Mutations at the interface between a nanobody and the ribosomal silencing factor RsfS

The surface covered by the nanobody lay across the strands of bacterial RsfS and extended onto neighbouring loops and a helical segment. It combined aliphatic and aromatic side chains with several acidic ones. All structures and outcomes described here were computed, and remain plausible predictions that no experiment has verified.

Target sequence: MDTEQLLKTITSVIEDLKGLEVLSINVENKNAFADYMVLCHGTSSAHVKGISDKIGLTLKKEHLLPLGVEGYNEGQWVLMDYDAVIVHIFTESIRDAYQLEDLYKTTVNRDEPCEKSE

Starting nanobody: QVQLVESGGGLVQAGGSLRLSCAASGFIPIGTAMHWYRQAPGKEREWVAAIMSSSSRTHYADSVKGRFTISRDNAKNTVYLQMNSLKPEDTAVYYCNVGSILFSPPEYGYWGQGTQVTVSA

This is the structural model for those sequences.
Amino acid sequence: MDTEQLLKTITSVIEDLKGLEVLSINVENKNAFADYMVLCHGTSSAHVKGISDKIGLTLKKEHLLPLGVEGYNEGQWVLMDYDAVIVHIFTESIRDAYQLEDLYKTTVNRDEPCEKSE
Amino acid sequence: QVQLVESGGGLVQAGGSLRLSCAASGFIPIGTAMHWYRQAPGKEREWVAAIMSSSSRTHYADSVKGRFTISRDNAKNTVYLQMNSLKPEDTAVYYCNVGSILFSPPEYGYWGQGTQVTVSA
């Protein structure tokens, strides 16, 4: 499954399960572990876990397992690492508290990264 | 907030080995990576290696691939940098960082105080 197909599959599952404020951020060539970050939130811990479960099940049918999953047991912030795409599923309160998309958007909104050669 | 303490630096002959440690205390957010950076005198700080907390996936700068290994002990909340086949150009202050899985160097992360590594010819 290529990156574009992976991204579309993940976002479709999130939308089908009524995940909220779905945001995909292209982080290619940003010295990142992935090509895309997908953010969304659920209305409850159970909703967050449900989105995570469905993503996992759907991709498993395509013979794709995550390289890692964090935060599932608490269900407040679940991270699913699919190599090219990393998925963040929050409760709304946790999403507001960490402002992770502001960090990614601030970095992406700059015309030039803060790096220097040599 | 997170506090990071590096250790294990020292003086070593070229071709030798050192193992750096970074002990973390406090809350480490989900979706972060532990990084090693280094800064030689008169140079900009440079990214060396990173390990994700989610999957223990690792990444290395080209200059250290095959010689350096980053690893993690989750029980001790500690990240290691095993440095083999050391060269004089590896001489630097090495910094541990907890930051985003984006961009090197991340301006929004937590930094340790650094540990000196000196490689003699």
């Amino acid at each position: 499954m290529d990156t574009e197909q992976l991204l579309k599959t993940i976002t479709s599952v999130i939308e089908d399960l009524k995940g909220l404020e779905v945001l995909s951020i292209n982080v290619e060539n940003k010295n990142a572990f992935a090509d895309y970050m997908v953010l969304c939130h659920g209305t409850s811990s159970a909703h967050v876990k449900g989105i995570s479960d469905k993503i996992g099940l759907t991709l498993k049918k395509e013979h794709l397992l995550p390289l890692g999953v964090e935060g599932y047991n608490e269900g407040q912030w679940v991270l699913m690492d699919y190599d090219a795409v990393i998925v963040h599923i929050f409760t709304e309160s946790i999403r507001d508290a960490y402002q992770l998309e502001d960090l990614y958007k601030t970095t992406v909104n700059r015309d030039e990264p803060c790096e220097k050669s040599e | 907030q997170v506090q990071l303490v590096e250790s294990g630096g020292g003086l070593v002959q070229a071709g030798g080995s050192l193992r750096l440690s970074c002990a973390a205390s406090g809350f480490i957010p989900i979706g972060t990576a532990m990084h090693w950076y280094r800064q030689a005198p008169g140079k900009e700080r440079e990214w060396v290696a990173a390990i994700m907390s989610s999957s223990s996936r690792t990444h290395y700068a080209d200059s250290v691939k095959g010689r350096f290994t980053i690893s993690r002990d989750n029980a001790k909340n500690t990240v290691y940098l095993q440095m083999n086949s050391l060269k004089p150009e590896d001489t630097a202050v090495y910094y541990c960082n907890v930051g985003s899985i984006l961009f090197s160097p991340p301006e929004y992360g937590y930094w340790g105080q650094g540990t000196q590594v000196t490689v003699s010819a």

Residues were numbered sequentially along each chain, without an antibody numbering scheme. Each trial was made on the best design so far, termed the current lead, and compared with it.

Trial 1. Put simply, R57Q was predicted to loosen the binder's hold on the target. Arg57, in CDR2, had formed salt bridges with the target's Asp81 and Asp83, hydrogen-bonded to the backbone of Phe33 and rested against Leu67. Glutamine is shorter and uncharged, so it probably could not satisfy this acidic patch. The variant could not be placed reliably on the target.

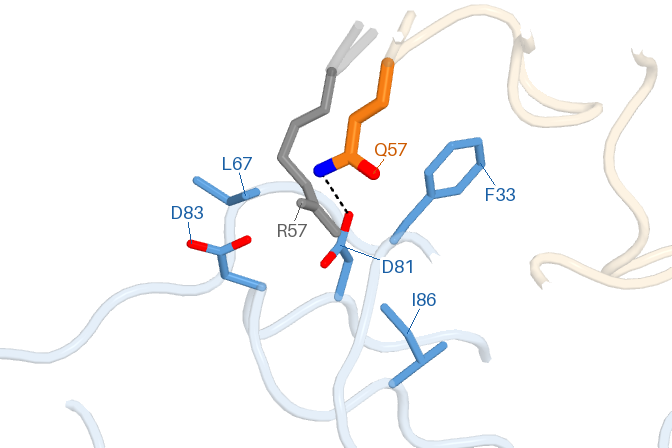
R57Q beside target Phe33, Leu67, Asp81 and Asp83, with the old side chain gray, the new one orange and target residues blue. Throughout, dashed lines are the polar contacts of just the one model drawn; the description keeps to bonds found in a majority of the models.

Trial 2. For S100P with S104L, the takeaway was that predicted binding deteriorated. These CDR3 serines had only grazed the target, Ser100 at Leu103 and Ser104 at Asn31, and no dependable binding geometry emerged without them. Proline may have constrained the loop unfavourably, but the two mutations were not separated.

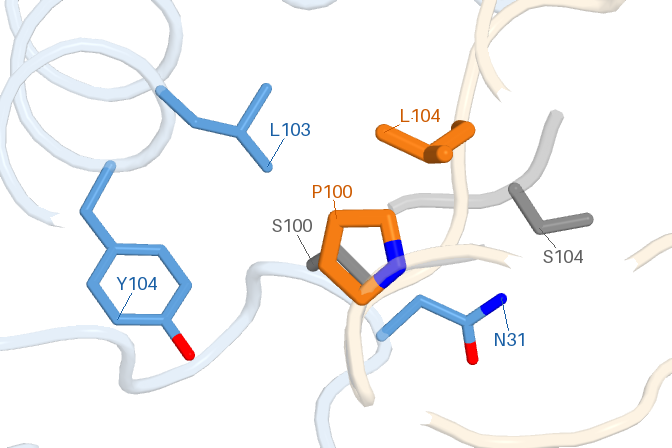
S100P and S104L, overlaid on the earlier pose, near target Asn31, Leu103 and Tyr104.

Trial 3. Bearing A33T and S53G, the binder was expected to bind less strongly. Ala33 in CDR1 had lain against the target's Phe33, while Ser53 in CDR2 had hydrogen-bonded to Glu70. The variant's position was uncertain. Threonine might have crowded the aromatic ring, and glycine had no hydroxyl to offer the carboxylate; either could have contributed.

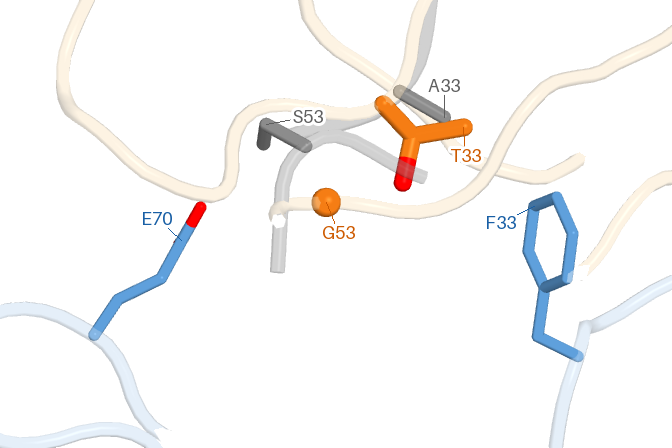
A33T and S53G, overlaid on the earlier pose, with target Phe33 and Glu70.

Trial 4. The model suggested that S54A with S104L enhanced recognition of the target. In CDR2, Ala54 kept the serine's contact with the target's Glu70. In CDR3, Leu104 brushed the target's Leu103 where serine had brushed Asn31, and the binder's Tyr108 lost its own contact with Leu103. These contacts did little to explain the gain. Both mutations were carried forward, and this tolerance of Leu104 made proline the likelier culprit in trial 2.

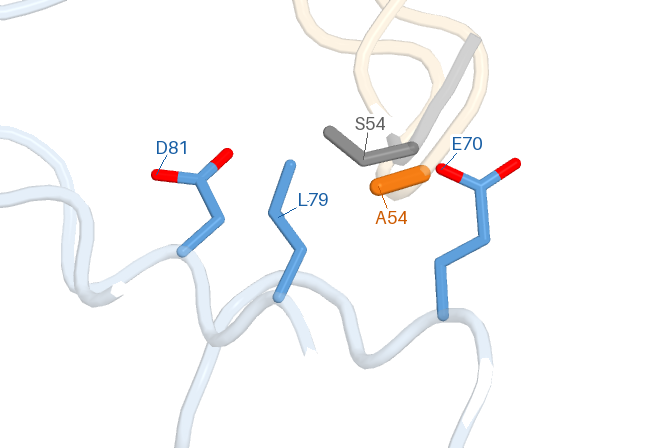
S54A near target Glu70, Leu79 and Asp81.

Trial 5. The R57F variant would presumably bind far more weakly than the current lead, and it had no credible pose. Arg57 had been pairing with the target's Asp81 and Asp83, donating hydrogen bonds to the backbone of Phe33 and Asp83, and lying against Phe33 and Leu67. Phenylalanine could in principle supply nonpolar contact, but neither charge nor hydrogen bonds, which suggested that polar interactions were central here.

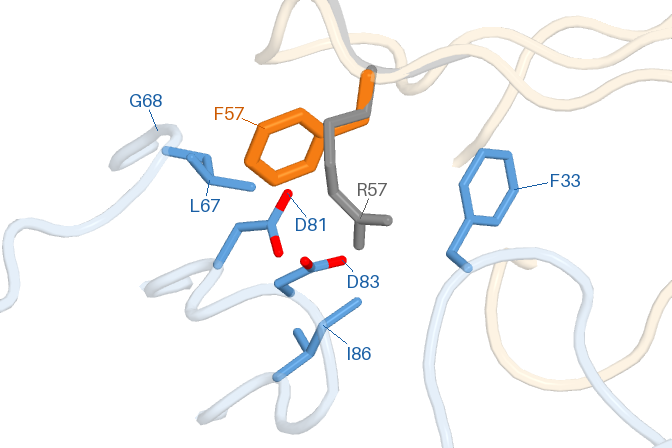
R57F, overlaid on the earlier pose, among target Phe33, Leu67, Asp81 and Asp83.

Trial 6. For T32L with M52I, the computed verdict was an impaired binder. Met52 in CDR2 had reached the target's Phe33, Leu79, Asp81 and Ile86, whereas isoleucine met only Phe33. In CDR1, Leu32 just reached the target's Leu100, where threonine had made no lasting contact. The binder shifted, bringing its Phe27 and Pro29 against Tyr98 and Pro29 against Trp77. It gave up the backbone hydrogen bonds from Gly31 to the target's Glu70 and from His59 to Ala32, along with Ala33's contact with Phe33. These losses may have outweighed the gains.

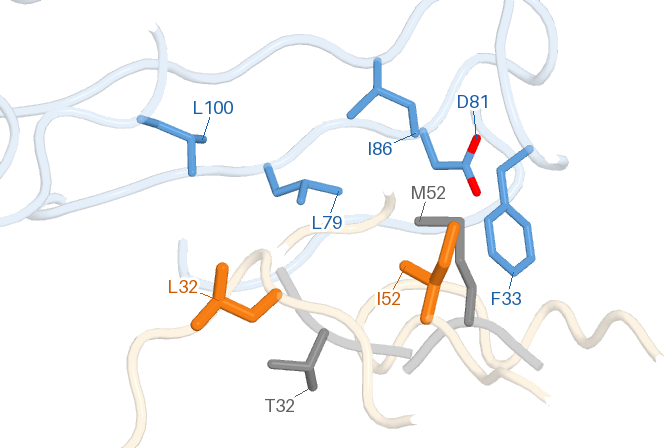
T32L and M52I with target Phe33, Leu79, Asp81, Ile86 and Leu100.

Trial 7. In short, P29I with S53T was predicted to make the binder hold much less tightly. Pro29 in CDR1 had no persistent target contact in the current lead, while Ser53 hydrogen-bonded to the target's Glu70. No trustworthy pose remained. Since threonine retains a hydroxyl, loss of proline's influence on loop shape was a plausible, though untested, cause.

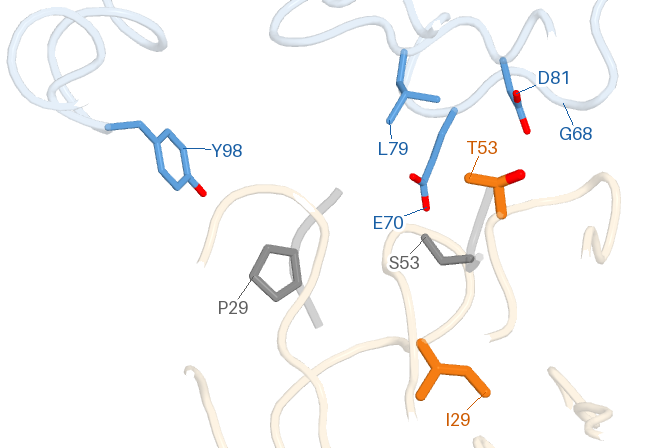
P29I and S53T, overlaid on the earlier pose, near target Glu70, Leu79, Asp81 and Tyr98.

Trial 8. The takeaway for I30V with I101Q was a steep fall in predicted binding. Ile30 in CDR1 had contacted the target's Glu70 and Trp77. Ile101 in CDR3 had sat among Phe33, Met37, Leu79, Ile86 and His88, with a backbone hydrogen bond to Asn31. The variant could not be positioned with confidence. A polar amide probably suited this largely hydrophobic site poorly, although shortening Ile30 may also have mattered.

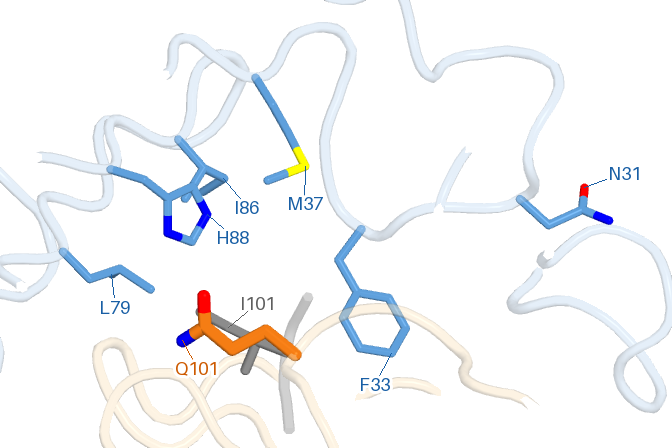
I101Q among target Asn31, Phe33, Met37, Leu79, Ile86 and His88.

Trial 9. With A54H, the binder was modelled as binding less strongly. Histidine still touched the target's Glu70, as alanine had, but the binder moved and its Ser53 lost the hydrogen bond to Glu70. The ring was probably too bulky for this part of CDR2.

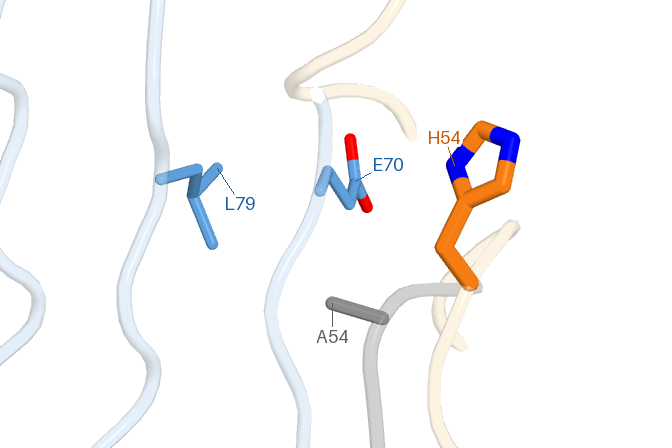
A54H beside target Glu70 and Leu79.

Trial 10. According to the model, M52L improved recognition of the target, and it entered the current lead. Leucine touched only the target's Phe33, giving up methionine's contacts with Leu79, Asp81 and Ile86, so the contacts did not explain the gain. A less flexible side chain may have helped. Because Ile52 had likewise touched only Phe33, the narrower reach alone was unlikely to account for trial 6.

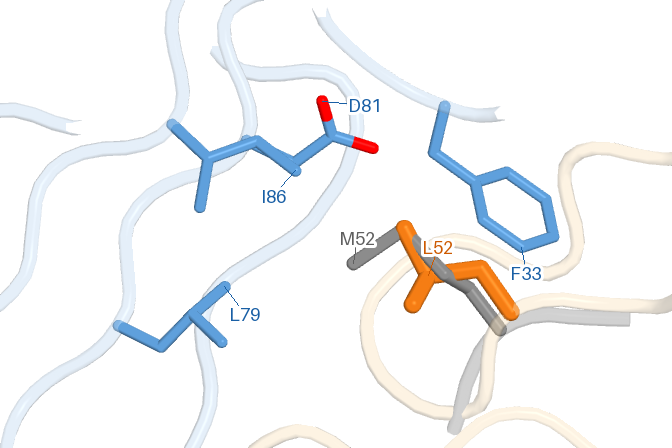
M52L with target Phe33, Leu79, Asp81 and Ile86.

Trial 11. The S53T and G109D variant was expected to bind more strongly than the current lead, and both mutations were retained. Ser53 had by then only skimmed the target's Glu70, whereas Thr53 hydrogen-bonded to it. Neither glycine nor aspartate at CDR3 position 109 made steady contact. The binder also shifted, bringing its Leu102 against the target's Leu39, Phe103 against Val27 and Leu104 against Tyr98. The restored bond and added nonpolar contact plausibly helped, though neither mutation could be credited alone.

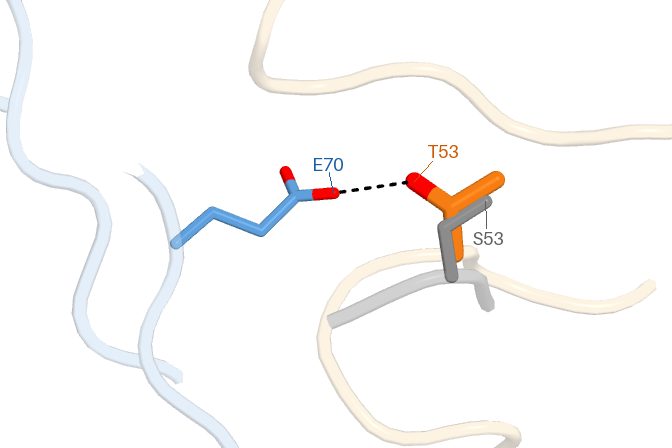
S53T beside target Glu70.

Trial 12. For R57N with F103Y, the predicted verdict was a poorer binder. Asn57 touched the target's Leu67 and hydrogen-bonded to Asp83, but lacked arginine's salt bridges and its interactions with Phe33. In CDR3, Tyr103 stayed against the target's Lys30 and bonded to its backbone, but lost phenylalanine's contact with Val27. The binder's Ile101 exchanged Ile86 for Phe33. The missing charge was the likelier cause, in keeping with trials 1 and 5.

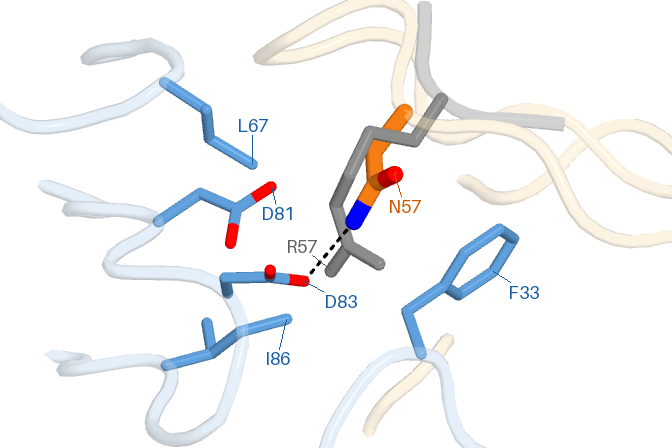
R57N among target Phe33, Leu67, Asp81 and Asp83.

Trial 13. Put simply, P29M was predicted to weaken the binder's grip greatly. Pro29 had now been resting on the target's Tyr98, while methionine found no stable partner. The binder's Leu104 moved from Tyr98 to the target's Leu103, and Ile101 lost Ile86. Proline therefore seemed to support the wider interface, perhaps by shaping CDR1, which would also fit trial 7.

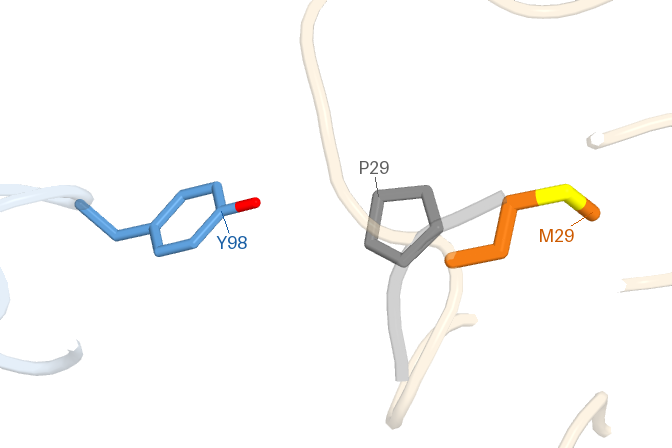
P29M near target Tyr98.

Trial 14. The takeaway for A50S with L102D was that modelled binding declined. Ser50 in CDR2 preserved alanine's contact with the target's Phe33. Leu102 in CDR3 had lain among the target's Met37, Leu39, Trp77, His88 and Leu103; aspartate touched only Met37 and hydrogen-bonded to His88. The binder's Leu104 reached Met37 and Leu39, but Ile101 traded Met37 and Ile86 for Phe33, and Phe103 left Val27. Placing a charge on this hydrophobic surface was probably the main cost.

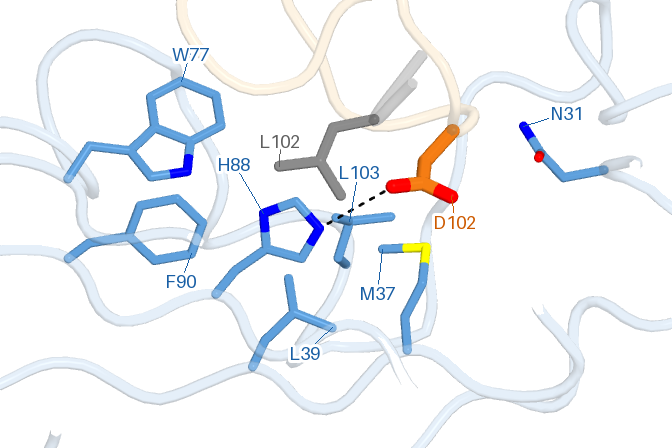
L102D among target Met37, Leu39, Trp77, His88 and Leu103.

Trial 15. Bearing the reversions L52M and A54S, the binder was predicted to bind far less strongly. Met52 added the target's Ile86 to its Phe33 contact, and Ser54 kept Glu70 while hydrogen-bonding to Asp81. The binder's His35 and Ile101 also met Phe33. However, Ser55 no longer pressed against Asp81, and Arg57 lost its packing with Phe33 and its bond to the Asp83 backbone. Disturbance around the arginine may have outweighed the new contacts.

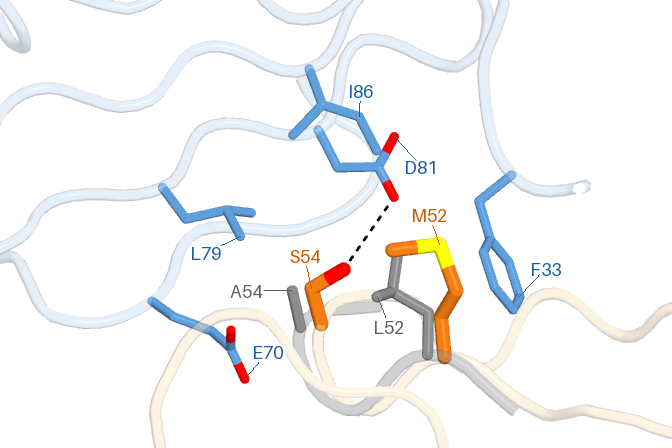
L52M and A54S with target Phe33, Glu70, Asp81 and Ile86.

Trial 16. The model suggested that L52M with L102I hindered recognition. Met52 extended beyond the target's Phe33 to Leu79, Asp81 and Ile86, but the binder's Ile30 lost Leu79 and Arg57 again lost its bond to the Asp83 backbone. Ile102 kept Met37, Trp77 and His88 without reaching the target's Leu39 or Leu103, perhaps because it branches closer to the backbone than leucine. Either mutation could have contributed.

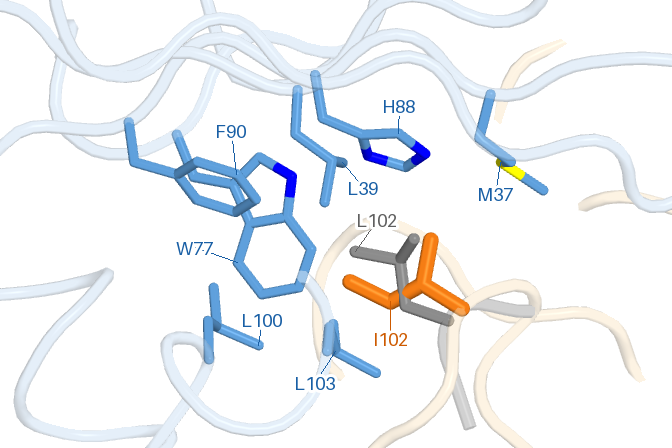
L102I among target Met37, Leu39, Trp77, His88 and Leu103.

The best design overall was that of trial 11, carrying M52L, S53T, S54A, S104L and G109D. Its interface was modelled with confidence, and its predicted binding was far better than that of the starting nanobody.

Final nanobody: QVQLVESGGGLVQAGGSLRLSCAASGFIPIGTAMHWYRQAPGKEREWVAAILTASSRTHYADSVKGRFTISRDNAKNTVYLQMNSLKPEDTAVYYCNVGSILFLPPEYDYWGQGTQVTVSA

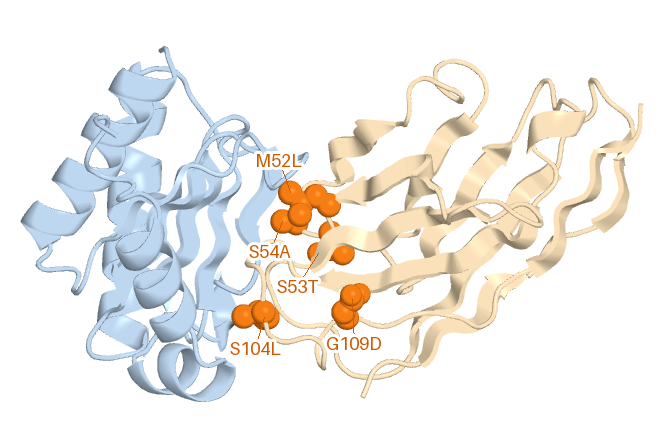
The final complex, with the target pale blue, the binder pale orange and side chains that differ from the start as orange spheres.

Taken together, the predictions favoured a binder with arginine at position 57, facing the target's Asp81 and Asp83, and aliphatic residues at 101 and 102, covering the strand surface around Met37, Leu39, Trp77, Ile86 and His88. They favoured Pro29 against the target's Tyr98 and Leu52 against Phe33. Near the target's Glu70, the preferred arrangement combined Ile30, a backbone hydrogen bond from Gly31, a hydroxyl at 53 and a small alanine at 54, while the binder's Phe103 and Leu104 added nonpolar contact with Val27 and Tyr98. The predictions argued against removing the charge at 57, replacing Pro29 or adding bulk at 54 and, on the less direct evidence of paired mutations, against polar residues at 101 or 102 and proline at 100. Additional contacts were not favoured in themselves, particularly where those of Arg57 were disturbed.